A nanobody against a Burkholderiales cupin domain protein

A lone phenylalanine, set on a beta strand near valines and a methionine, marks this site on a cupin domain protein from Burkholderiales. Charged residues and loops surround it. All structures and outcomes here are computed, and no experiment supports the judgments of interface quality.

Target sequence: MTPEYKIQFEQMEWVEVGDGMRFKRFQQDELQLRLVEWDKAMVHPNWCLKGHIGYMVEGEVEIDIAGKVFNYKKGDVFVLPDGEAHKHRPKVLTEKAQFFAVEKVS

Starting nanobody: QVQLVESGGGLVQAEGSLRLSCLVSGDTSDVYSMGWYRQAPGKQREFVARITISGSIKYADSVRGRFTISKDNSKKTLYLQMGSLQPEDTAVYYCRLVDHFGYWGQGTQVTVSS

In silico complex, binder last:
């Protein structure tokens, strides 16, 4: 199968999550690509241990990374390795926030 | 690595009731929501009900008041209690678990006869 060189998220269906979250997802080999959208009502009660490399497309968020808080806005990149040492929990600061992320499938 | 196994489907007469179960196995530490979808012959898969990690619940308008979603964390089981069933509820019902990926079960057939 020829790999997909161009991904058109606008033509994909949203995966509806609830709690102010939804995303679009494309998997190729061991990686998945996500376009993630959160609104200000977003509720993320648990720490996330999954690694992400992401680019802020719109809005502003705070991410608590193992007790240290970082602010990210349009144009910023977050780099979060897998594992407990890099556990993270986000908070949306604007009415909406959107980011693109690359994640390992596993 | 999550597996979802539905059960509880079957043939039931109109106005009857069924309870669907979805047994969850594997790593559920990152779950955001769980829910039920259904697909009738010749139609697109449609949303039925969802419960999120925060406990927020949503129903499709077509089932509100007749169906109840619930979960038992100790049994790792999601339920759909279906009452006042009508022929239009006939479909394959799928369990859905959403983390960063999203998983589907194999489906269980519900057939409501008039």
């Amino acid at each position: 199968m020829t790999p997909e060189y161009k991904i058109q998220f606008e033509q994909m269906e949203w995966v509806e999550v609830g709690d102010g979250m939804r995303f679009k997802r494309f998997q190729q080999d061991e990686l998945q690509l996500r376009l993630v959208e959160w609104d200000k009502a977003m509720v993320h009660p648990n720490w996330c241990l999954k690694g992400h490399i992401g680019y802020m497309v719109e809005g502003e968020v705070e991410i608590d990374i193992a007790g240290k808080v970082f602010n990210y806005k349009k144009g910023d990149v977050f780099v979060l390795p897998d594992g407990e040492a890099h556990k993270h929990r986000p908070k949306v600061l604007t009415e909406k926030a959107q980011f693109f992320a690359v994640e390992k499938v596993s | 690595q999550v597996q979802l196994v539905e059960s509880g489907g079957g043939l039931v007469q109109a106005e009857g009731s069924l309870r669907l179960s979805c047994l969850v196995s594997g790593d559920t530490s990152d779950v955001y929501s769980m829910g039920w979808y259904r697909q009738a012959p010749g139609k697109q898969r449609e949303f039925v009900a969802r419960i999120t990690i925060s406990g927020s619940i949503k129903y499709a308008d077509s089932v509100r008041g007749r169906f109840t979603i619930s979960k038992d964390n100790s049994k790792k089981t999601l339920y759909l209690q279906m009452g006042s069933l009508q022929p239009e509820d006939t479909a394959v019902y799928y369990c859905r678990l959403v983390d960063h990926f999203g998983y589907w079960g194999q489906g269980t057939q519900v057939t409501v006869s008039s």

Numbering is sequential along each chain, without an antibody scheme. That phenylalanine is the target's Phe23. Each design makes substitutions in the current lead, initially the starting nanobody, and is compared with it.

Changing serine 33 to phenylalanine in CDR1 is predicted to be severely damaging. The serine hydrogen-bonds to the backbone of target Val17, which a phenyl ring cannot do. The variant has no reliable modelled pose, so crowding by the ring is only an inference.

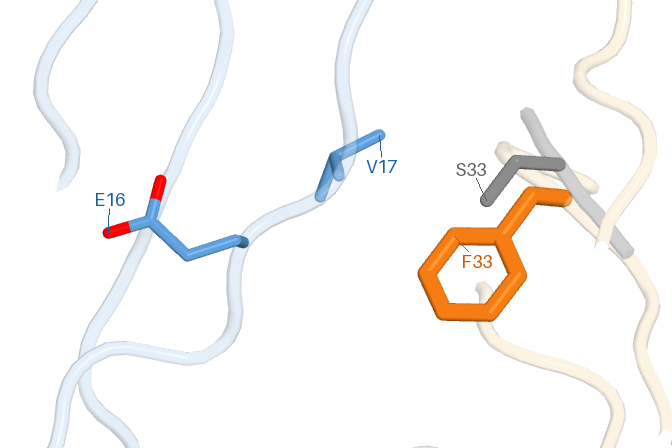
Serine 33 to phenylalanine near target Glu16 and Val17, with the old side chain gray, the new one orange and target residues blue. Only one of the repeated predictions is pictured each time, with dashes for its possible hydrogen bonds; the text goes by what most predictions agree on, which may be fewer bonds.

Glycine 102 to isoleucine, in CDR3, is computed to be favorable and becomes the current lead. Glycine makes no lasting contact, whereas isoleucine lies against target Val15, Phe23 and Arg25, probably covering unused hydrophobic surface. Nanobody Arg96 gains a hydrogen bond to the target's Glu16 backbone, while nanobody Tyr32 and Arg50 let go of target Val17.

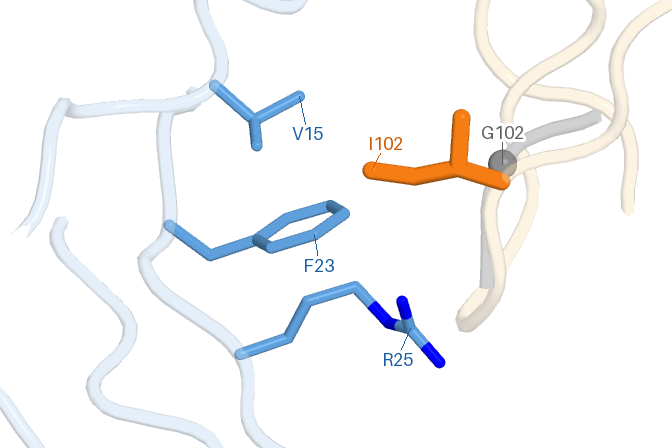
Glycine 102 to isoleucine beside target Val15, Phe23 and Arg25.

With serine 54 to aspartate in CDR2, predicted binding is much weaker. The serine hydrogen-bonds to target Asp19 through both backbone and side chain. Aspartate rests on target Val43 instead, and nanobody Thr52 also loses Asp19. Repulsion between the carboxylates is the likely cause.

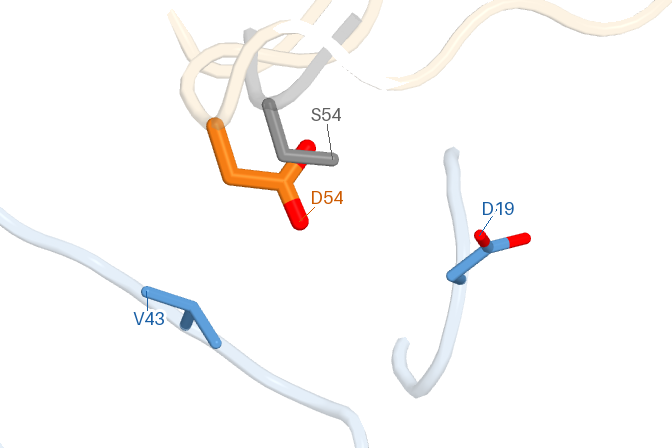
Serine 54 to aspartate with target Asp19 and Val43.

Pairing serine 54 to histidine with histidine 100 to serine, in CDR3, is computed to be unfavorable. His54 bonds to the target's Val43 backbone but no longer hydrogen-bonds to Asp19. Ser100 makes backbone hydrogen bonds to target Gln32 and Arg34, yet gives up histidine's packing against Arg34, Lys50 and His52. Either loss could be responsible.

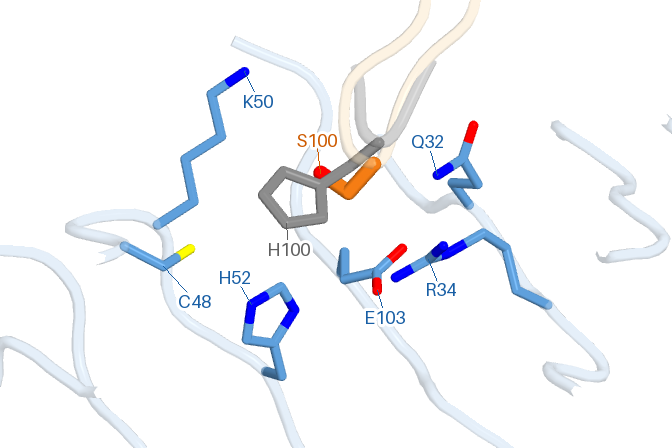
Histidine 100 to serine among target Gln32, Arg34, Lys50 and His52.

Serine 33 to lysine is predicted to be damaging. Lysine still touches target Val17, but its hydrogen bond goes to the Glu16 backbone, displacing nanobody Arg96, and nanobody Ile102 loses target Phe23. Together with the phenylalanine result, this suggests that only a short side chain fits comfortably against this strand.

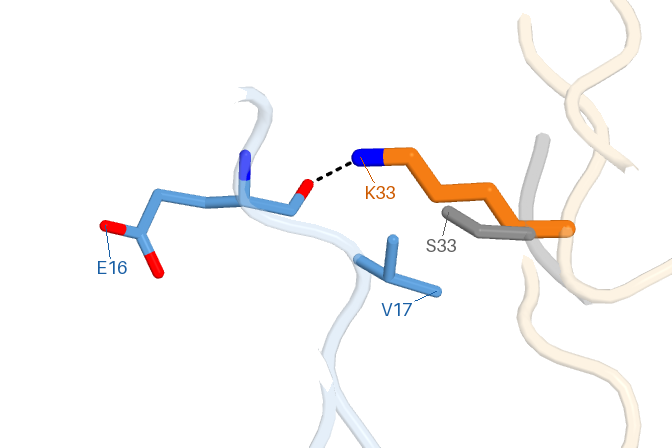
Serine 33 to lysine beside target Glu16 and Val17.

Isoleucine 53 to leucine, in CDR2, is predicted to be tolerated, with essentially no change, and the current lead stands. Either isomer leans on target Pro45, which seems to accept aliphatic cover regardless of branching.

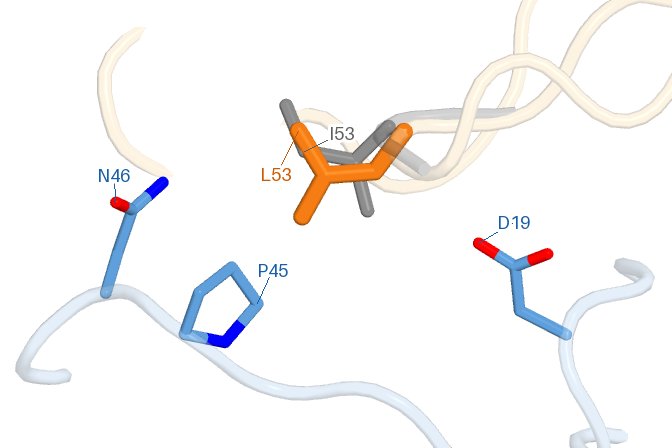
Isoleucine 53 to leucine near target Asp19, Pro45 and Asn46.

For histidine 100 to tryptophan with isoleucine 102 to tyrosine, predicted binding is far weaker. Trp100 keeps histidine's partners, while Tyr102 retains target Val15 but loses Phe23 and Arg25. The lost packing is a plausible cause, although the bulk of tryptophan may also contribute.

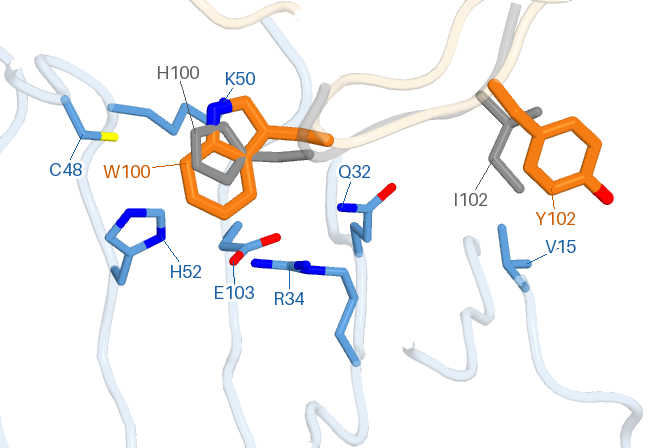
Histidine 100 to tryptophan and isoleucine 102 to tyrosine, with target Val15, Gln32, Arg34, Lys50 and His52.

Histidine 100 to valine is predicted to be advantageous, giving a new lead. The backbone hydrogen bond to target Gln32 survives, as does packing with Lys50 and His52, while Glu103 replaces Arg34 as a partner. Neighboring nanobody Phe101 also reaches Glu103. A compact nonpolar group may settle more easily among these long side chains.

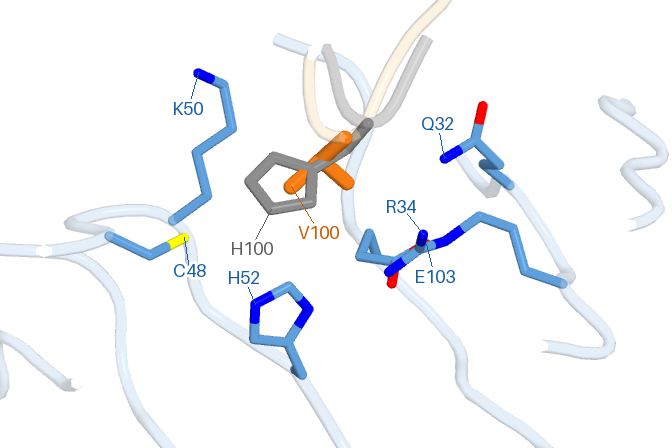
Histidine 100 to valine among target Gln32, Arg34, Lys50, His52 and Glu103.

Two CDR3 substitutions, valine 98 to isoleucine and aspartate 99 to threonine, are together computed to be favorable and are carried forward. Ile98 meets target Val17 and Phe23 as valine did, perhaps filling the space better. Thr99 only grazes Phe23 and sacrifices aspartate's salt bridge to target Lys50. The contacts do not clearly explain the gain, and neither substitution can be credited alone.

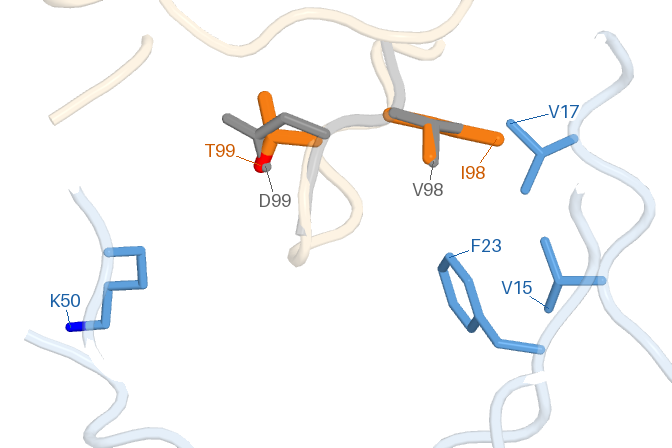
Valine 98 to isoleucine and aspartate 99 to threonine, with target Val15, Val17, Phe23 and Lys50.

Predicted binding is weaker with valine 100 to tyrosine. The ring keeps valine's contacts and extends to target Cys48, but nanobody Phe101 loses target Glu103. Extra reach at this position may come at the expense of the neighbor's fit.

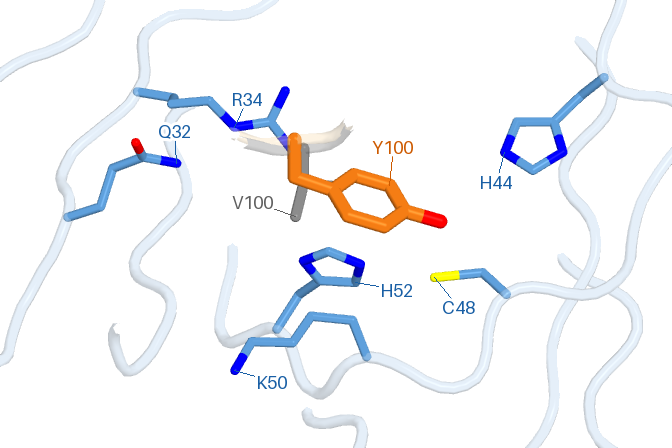
Valine 100 to tyrosine with target Gln32, Arg34, Cys48, Lys50 and His52.

In CDR1, serine 29 to leucine with aspartate 30 to tryptophan is computed to be strongly unfavorable. Ser29 just brushes target Asn46, and leucine finds no stable partner. Trp30 abandons aspartate's contact with target Cys48 for His44, Pro45 and Asn46. This loop may prefer smaller, polar partners, though the two effects cannot be separated.

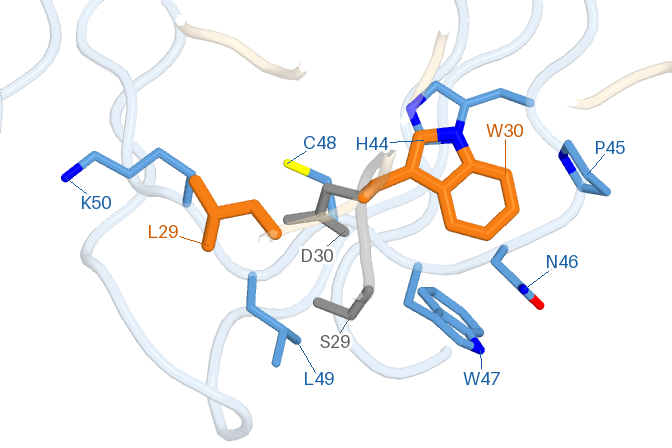
Serine 29 to leucine and aspartate 30 to tryptophan along the target loop from His44 to Lys50.

Phenylalanine 101 to tryptophan, in CDR3, is predicted to be damaging. The larger ring keeps target Gln32, Lys50 and Val105 but trades Glu103 for Lys104, and nanobody Val100 loses target Lys50 and His52. Added bulk again appears to unseat the adjacent residue.

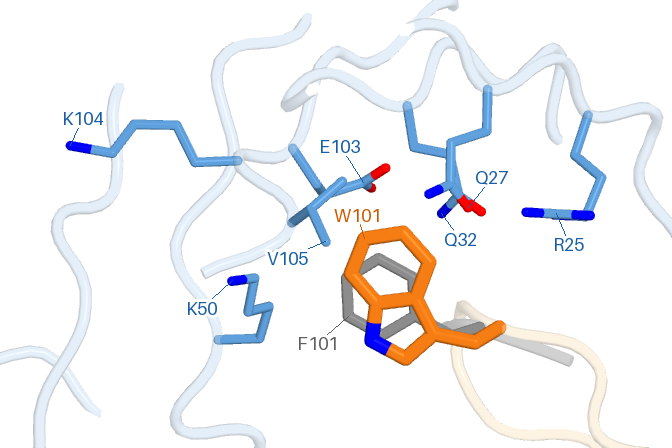
Phenylalanine 101 to tryptophan among target Gln32, Lys50, Glu103, Lys104 and Val105.

Aspartate 30 to glutamate leaves predicted binding about the same and is not kept. The longer acid still touches target Cys48 and adds packing and a hydrogen bond to the backbone at Leu49. Its greater flexibility may offset those gains.

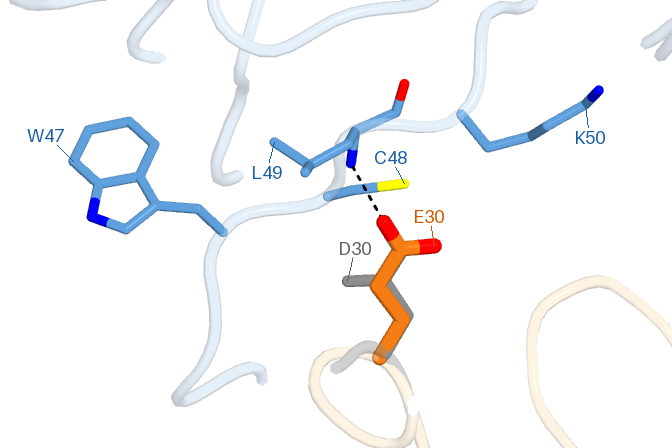
Aspartate 30 to glutamate near target Cys48 and Leu49.

Predicted binding is stronger with serine 29 to aspartate plus tyrosine 32 to leucine, both in CDR1, and this design becomes the current lead. Where serine scarcely made contact, Asp29 hydrogen-bonds to the backbone of target Leu49 and Lys50, as suits a carboxylate facing loop amides. Leu32 keeps tyrosine's packing on target Val17 and Met21 but releases His44, which now bonds to nanobody Asp30. The gain belongs to the pair.

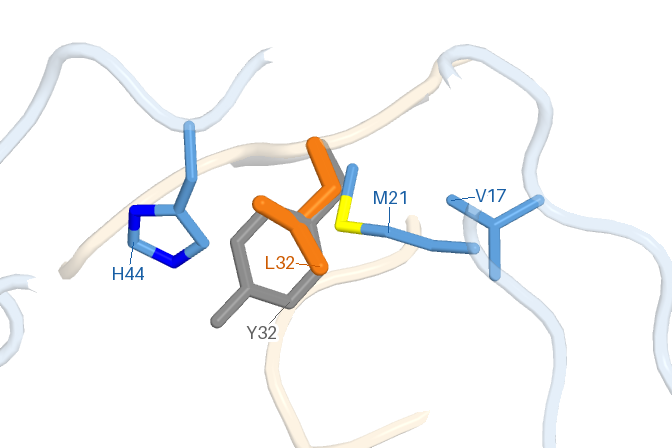
Tyrosine 32 to leucine with target Val17, Met21 and His44.

Reverting aspartate 29 to serine and isoleucine 98 to valine is computed to be unfavorable. Ser29 loses the bonds to the target's Leu49 and Lys50 backbone, and nanobody Asp30 shifts from target His44 to Leu49. Val98 keeps isoleucine's partners. The lost anchoring is the more visible explanation, but looser packing at position 98 could also matter.

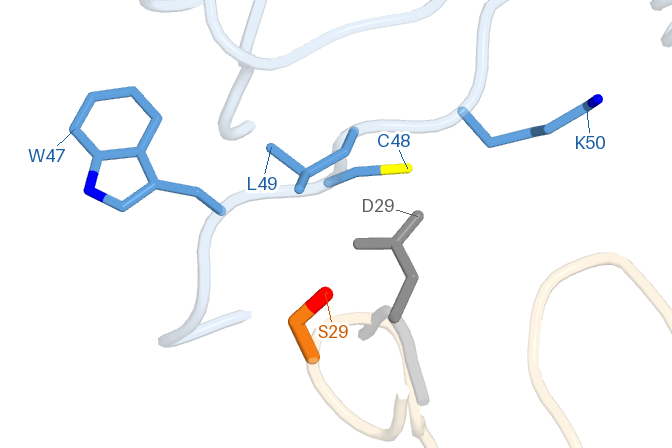
Aspartate 29 to serine beside target Trp47, Cys48, Leu49 and Lys50.

Leucine 32 to arginine with isoleucine 98 to phenylalanine is predicted to be damaging. Nanobody Arg32 bonds to target His44 but loses Val17 and brings positive charge close to target Arg34. Phe98 spreads onto target Val15 as nanobody Ile102 leaves it, and nanobody Asp29 loses its bonds to the target backbone. Repulsion and crowding are both plausible.

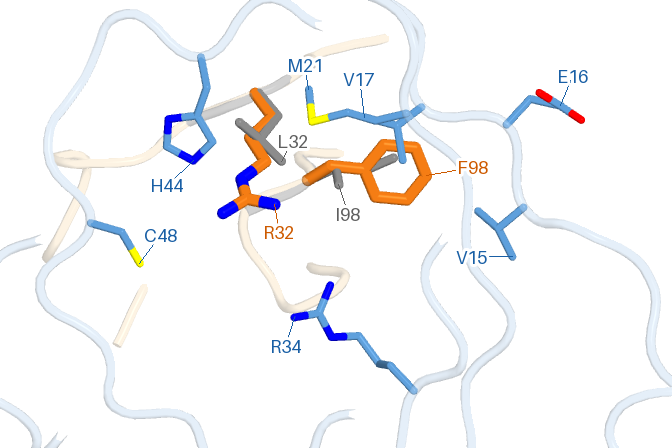
Leucine 32 to arginine and isoleucine 98 to phenylalanine, with target Val15, Val17, Met21, Arg34 and His44.

The best design overall carries Asp29, Leu32, Ile98, Thr99, Val100 and Ile102. Its predicted binding is far stronger than that of the starting nanobody, and its interface is modelled with confidence.

Final nanobody: QVQLVESGGGLVQAEGSLRLSCLVSGDTDDVLSMGWYRQAPGKQREFVARITISGSIKYADSVRGRFTISKDNSKKTLYLQMGSLQPEDTAVYYCRLITVFIYWGQGTQVTVSS

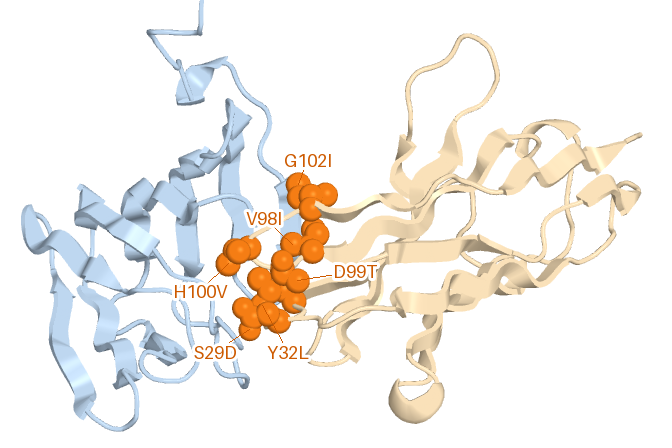
The whole final complex, with the target pale blue, the nanobody pale orange and side chains that differ from the start as orange spheres.

The predictions favor medium-sized aliphatic side chains over the target's Val15, Val17, Met21 and Phe23. Isoleucine at nanobody position 102 is the clearest case, while Leu32 and Ile98 have support only from paired substitutions. In the more polar region around target Gln32, Lys50 and His52, they favor compact Val100 beside Phe101, and the salt bridge from nanobody position 99 appears dispensable.

Around that packing, the predictions favor small hydrogen-bonding groups: nanobody Ser33 against the target's Val17 backbone, Thr52 and Ser54 against Asp19, and Asp29 against the Leu49 and Lys50 backbone. Nanobody position 30 accepts either acid, and position 53 accepts isoleucine or leucine. The things to avoid are bulk at nanobody position 33, larger rings at 100 and 101, an acid facing target Asp19 and, less certainly, large hydrophobic residues at 29 and 30 or positive charge near target Arg34.